A proline lodged in a surface helix of bacterial L-serine ammonia-lyase marks one side of the site explored here. Valines lie around it, and a glycine-rich stretch and several charged residues sit nearby.

Target: MYLSTFDIFKIGIGPSSSHTVGPMRAARMFVEKLDGDGVLGRVHRIQSELYGSLGATGKGHGSDIATLLGLCGHDPEIIDVDSVPALVHEIRSGGALTVGGKHRIAYREKTDLLFFAGKSLPLHVNGLRFFALDVEGDELATQIYYSVGGGFVIDDSGVRDAWTP

Starting binder: QPSIRLSPAELIAFAIAMMEVAEENPDGSPEELLEEAKEEFSETLSPEEAKRFKDAFAENPEYRKKFLDFLEKYMELQ

Structure prediction before any mutation:
């Protein structure tokens, strides 16, 4: 199998991507899963947990902002950078997320976006876990992601058998 | 001839870094915050990525004004 020089550099480059672009992509992937599974409209709350290196240093590197933007459906490859201050201000001042750009839920940062500095998930130091809860607090979905550098994200749904985007 | 430019992913990552620095230093000037954000962001990069970032800044003088304007707007929201 042949890998291009570009593929190799993308995999091995971008520690800033592991704290911002990766979390943003992981959050967007979770929302796309909720929408694809037909449960997005039933979501009452999303809880996001950042572990390991993300849990220890992620807030100082903007992993919180990146996660919120991803939950709202924004793509790091096309988002308008100049819109980001207003988007984040609206989320935080309004206490609400528009999940996937189409489903508004309440958002409380203190309870809904948590940092676990002293704990890593099994596969990588940059682990994220999301929960989607319905109005009764029951789990509609949960998924673990790893932000592995270079803007790459893997999930744990096929980890023991094969990596699947 | 094409110059080195920041990718969309690099732009959003740096924009977020600027917002974090502004939140942590509300009394700083936009100029001070931009320089601190460049330093802190570069520390998260490999040497190759840090060189690319610096070269993109050097080759695109409009970035300085763009990012100072970004910081000024964000600080007004704070």
């Amino acid at each position: 199998m042949y890998l291009s020089t570009f593929d190799i550099f993308k995999i091995g480059i971008g520690p800033s991507s592991s704290h911002t672009v990766g979390p943003m992509r992981a959050a967007r992937m979770f929302v796309e899963k909720l929408d694809g599974d037909g449960v997005l409209g039933r979501v009452h709350r999303i809880q996001s947990e950042l572990y390991g290196s993300l849990g220890a240093t992620g807030k100082g590197h903007g992993s919180d902002i990146a996660t919120l933007l991803g939950l709202c459906g924004h793509d790091p490859e096309i988002i308008d950078v100049d819109s980001v201050p207003a988007l984040v201000h609206e989320i935080r001042s309004g206490g609400a997320l528009t999940v996937g750009g189409k489903h508004r839920i309440a958002y409380r940062e203190k309870t809904d976006l948590l940092f676990f500095a002293g704990k890593s998930l099994p596969l990588h130091v940059n682990g994220l876990r999301f929960f989607a809860l319905d109005v009764e607090g029951d789990e509609l979905a949960t998924q673990i992601y790893y932000s592995v550098g270079g803007g790459f994200v893997i999930d744990d749904s096929g980890v023991r058998d094969a990596w699947t985007p | 001839q094409p110059s080195i430019r920041l990718s969309p992913a690099e732009l959003i990552a740096f924009a977020i870094a600027m917002m974090e620095v502004a939140e942590e230093n509300p009394d700083g000037s936009p100029e001070e915050l931009l320089e601190e954000a460049k330093e802190e962001f570069s520390e998260t990069l490999s040497p190759e990525e840090a060189k690319r970032f610096k070269d993109a800044f050097a080759e695109n003088p409009e970035y300085r004004k763009k990012f100072l304007d970004f910081l000024e707007k964000y600080m007004e929201l704070q």

The 78-residue minibinder met this site mainly through its first and fourth helices, the fourth resting on that proline, target P85. Each design made one substitution in the parent sequence, meaning the best binder up to that point. All structures and outcomes here were computed, with a prediction rather than an experiment judging each design.

## Design 1: L11->F

Binder L11, in the first helix, only grazed target V81. With phenylalanine there, the modelled interface deteriorated sharply. The ring made the same marginal contact, so the contacts do not explain the loss.

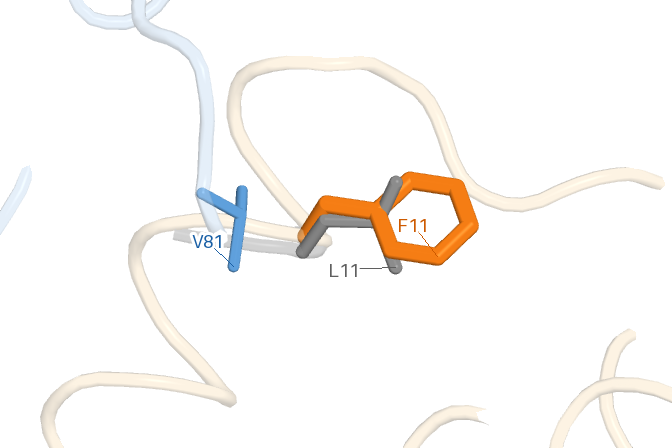
L11->F near target V81, with the old side chain gray, the new one orange and target residues blue. The close-ups each come from a single predicted structure, whose polar contacts are dashed; the discussion ignores those that don't recur across predictions.

## Design 2: I16->V

Further along that helix, I16 nestled against target T20, G62, I65 and A66. Shortening it to valine ranked far lower. V16 no longer reached A66, and binder I12 lost its contact with target V81, suggesting that isoleucine's extra carbon helped seat the helix.

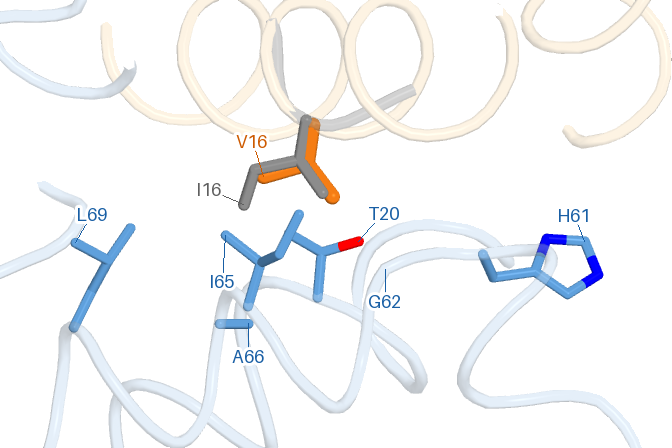
I16->V with target T20, G62, I65 and A66.

## Design 3: A9->T

A9, early in the first helix, brushed target V21, P76 and E77. Threonine was predicted to boost binding, and this design became the parent sequence. T9 packed properly against the same residues, probably because its branched side chain filled space that alanine left open.

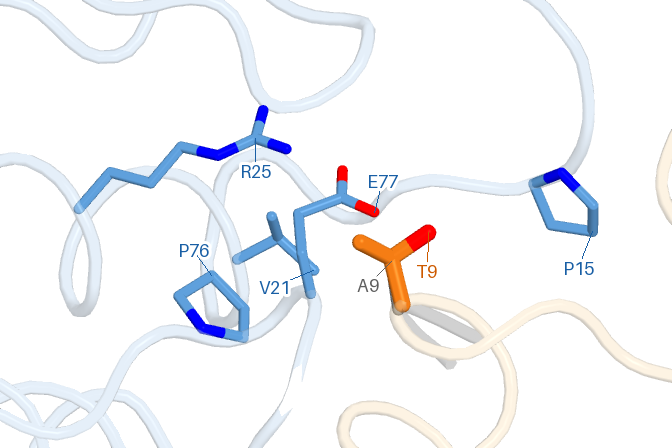
A9->T with target V21, P76 and E77.

## Design 4: E24->N

E24, late in the first helix, made only glancing contact with target G60. Asparagine left the ranking essentially unchanged and was not kept. N24 had no stable partner, while binder T44 settled against target S16 and binder E23 came near the similarly charged target D64.

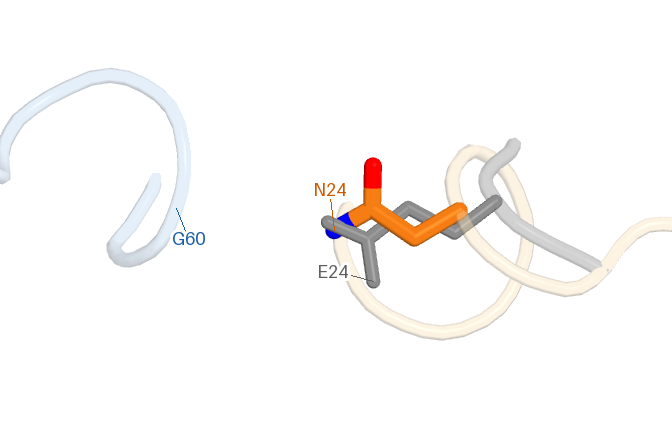
E24->N beside target G60.

## Design 5: I12->F

I12 lay in the first helix against target P76, I79 and V81. The phenylalanine version ranked worse. Its ring kept I79 and reached T20, M24, A66, L69 and V84, but gave up P76 and V81, and binder I16 lost target A66. The ring may have crowded its neighbor, so touching more of the target did not mean fitting it better.

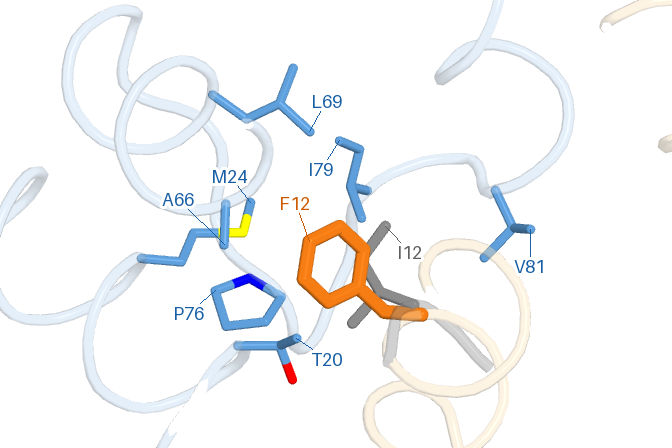
I12->F among target T20, M24, A66, L69, P76, I79 and V81.

## Design 6: E24->K

Lysine reversed the charge of E24, at the fringe of the site by target G60. The modelled interface held steady, and the parent sequence stayed. K24 also just skimmed G60, so charge seemed to matter little here.

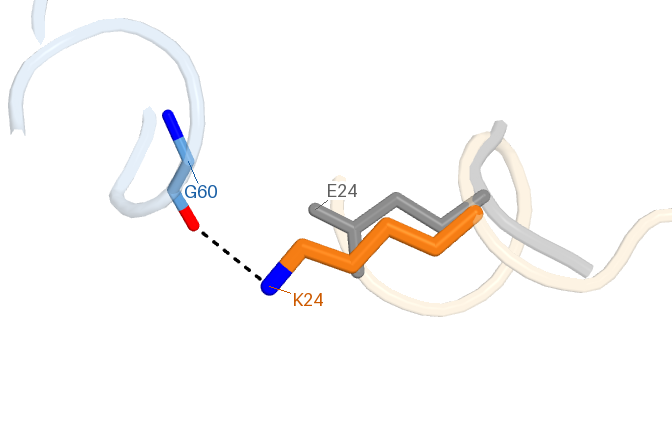
E24->K beside target G60.

## Design 7: P8->K

P8, near the start of the first helix, rested on target E77. Lysine was predicted to diminish binding greatly. It still packed on E77 but formed no salt bridge, despite the opposite charges. Proline's rigidity may have helped shape the start of the helix, something the contacts alone cannot show.

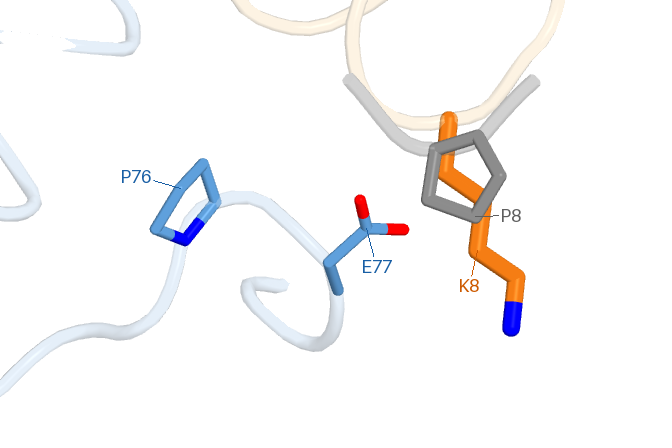
P8->K with target P76 and E77.

## Design 8: L45->H

L45, in a binder loop, lightly touched target P15. Histidine there ranked lower. H45 found no lasting contact, and the interface shifted elsewhere: binder E40 and T44 met target H61, E40 with a hydrogen bond, while binder K73 and L77 lost their hydrogen bonds to target D82 and H89. The more polar residue may have rearranged the loop at the fourth helix's expense.

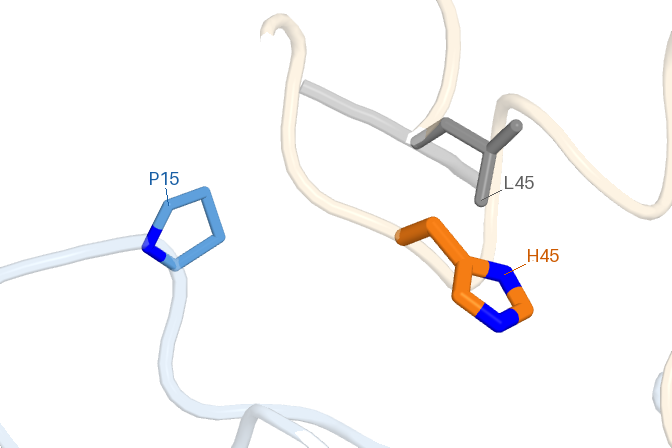
L45->H near target P15.

## Design 9: L77->V

At the end of the fourth helix, L77 packed on target P85 and H89, and its backbone hydrogen-bonded to H89. Valine ranked far worse. It retained the packing on H89 but lost both P85 and the hydrogen bond, presumably being too short to span the pair.

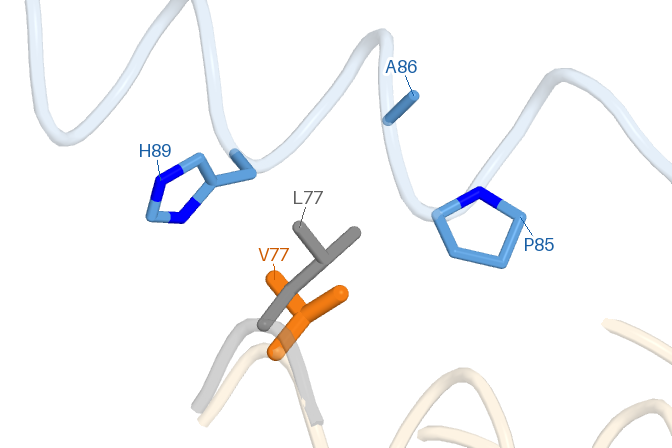
L77->V with target P85, A86 and H89.

## Design 10: I16->Y

Tyrosine put a large aromatic ring in place of I16, against target T20, G62, I65 and A66. The design fell far below the parent sequence. No reliable binding pose emerged, plausibly because the ring could not fit so close to the target's backbone.

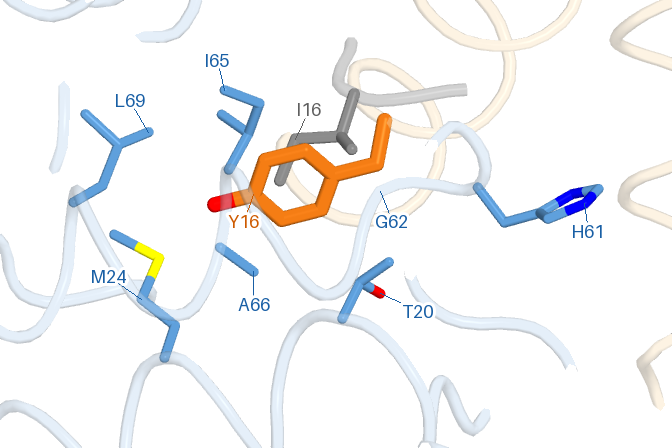
I16->Y with target T20, G62, I65, A66 and their neighbors.

## Design 11: I16->Q

Glutamine offered a flexible, polar alternative to I16 in that same patch around target I65 and A66. Predicted binding dropped steeply. Again the binder could not be placed with confidence, and burying an amide there was probably costly. With smaller, larger and polar replacements all ranking far lower, the spot seemed to demand both isoleucine's size and its hydrophobicity.

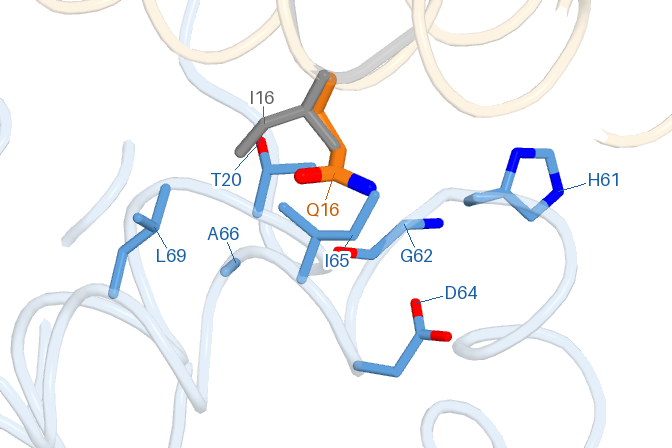
I16->Q, laid onto the earlier design's pose, with target T20, G62, I65 and A66.

## Design 12: E24->F

Phenylalanine replaced E24 and its faint contact with target G60. The design ranked about level with the parent sequence and was set aside. F24 made no consistent target contact. Polar, positive and aromatic residues had now all been neutral here, as expected of a position largely outside the interface.

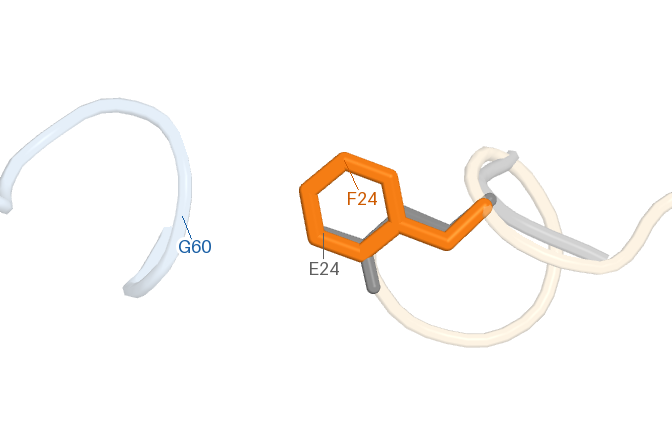
E24->F beside target G60.

## Design 13: L77->Q

Glutamine took the place of L77, which bridged target P85 and H89. The modelled interface deteriorated, though less than with valine. Q77 packed on P85 and hydrogen-bonded to its backbone, but let go of H89. Each replacement had kept only one of leucine's partners, suggesting that holding both mattered.

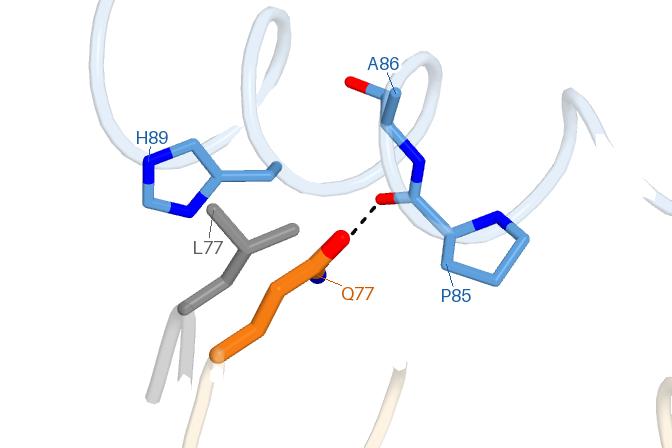
L77->Q with target P85, A86 and H89.

## Design 14: L45->F

Loop residue L45, barely in reach of target P15, became phenylalanine. The ranking hardly moved, so leucine stayed. F45 grazed target I13 instead. Since this ring was tolerated and histidine's was not, the loop may simply prefer a hydrophobic residue.

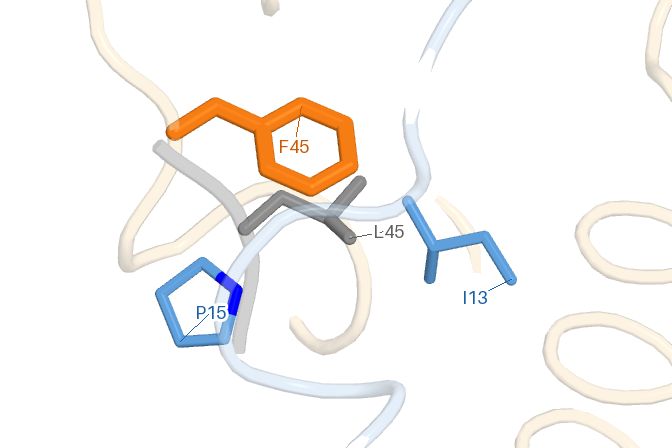
L45->F with target I13 and P15.

## Design 15: K66->M

K66, in the fourth helix, formed a salt bridge with target D82. Methionine, similarly long but uncharged, was predicted to diminish binding. M66 made no steady contact with the target, which points to the charge as lysine's contribution.

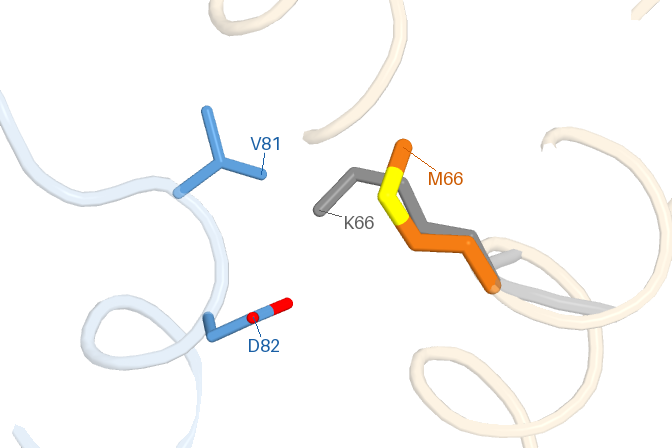
K66->M with target V81 and D82.

## Design 16: I12->W

Tryptophan, the largest side chain, replaced I12 against target P76, I79 and V81. This design ranked much lower. The prediction gave no dependable pose. Together with the smaller setback from phenylalanine, that suggested a pocket less accommodating the bigger the ring.

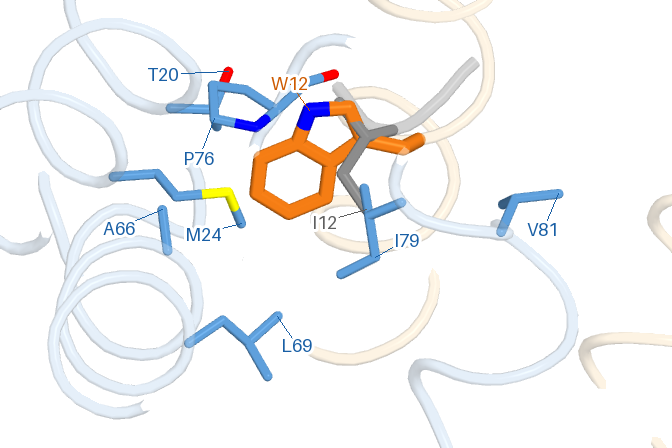
I12->W among target T20, M24, A66, L69, P76, I79 and V81.

## Design 17: E20->V

E20, in the first helix, packed on target G62 and sat close to the negative charge of target D64. With valine the modelled interface improved, and the substitution was kept. V20 only brushed G60, H61 and G62, so the gain more likely came from removing repulsion than from new packing.

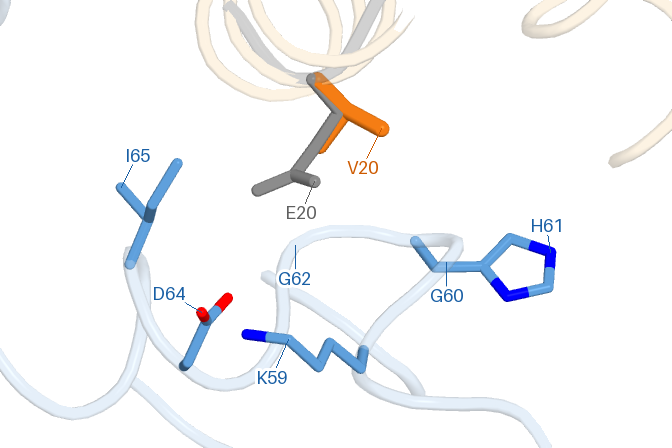
E20->V with target G60, H61, G62 and D64.

## The resulting binder

The best design carried A9->T and E20->V. It ranked far higher than the starting binder, and its interface was predicted with confidence.

Final sequence: QPSIRLSPTELIAFAIAMMVVAEENPDGSPEELLEEAKEEFSETLSPEEAKRFKDAFAENPEYRKKFLDFLEKYMELQ

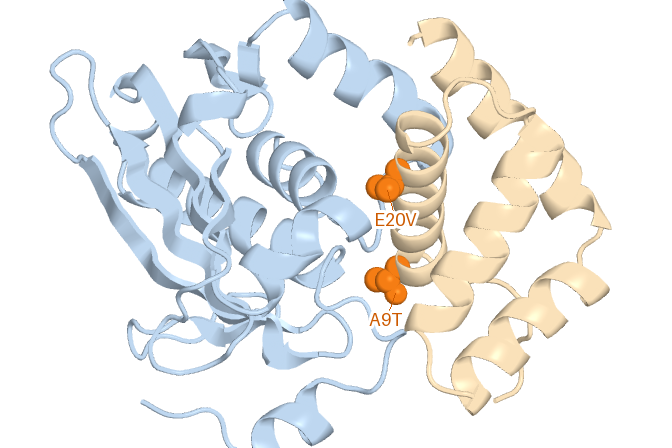
The whole final complex, with the target pale blue, the binder pale orange and the side chains that differ from the start as orange spheres.

## What this target wants

The predictions favor a closely fitted aliphatic core on the binder's first helix: I12 against target P76, I79 and V81, and I16 against target T20, G62, I65 and A66. Aromatic rings ranked lower at both positions, as did a shorter or polar residue at 16. Nearby, they favor proline at 8, leucine over phenylalanine at 11, threonine over alanine at 9, and uncharged valine over glutamate at 20, close to target D64.

On the fourth helix, they favor a positive charge at 66 for target D82 and a leucine at 77 that spans target P85 and H89. Binder M19, F70, K73 and Y74 added packing around target V81 to V88, and binder E23 paired with target R92, though none of these was varied.

Binder position 24 accepted everything tried, while loop position 45 fared better with hydrophobic residues than with histidine. Overall, the predictions favor filling small gaps and removing like charges at the rim, while avoiding extra bulk or polarity in the core.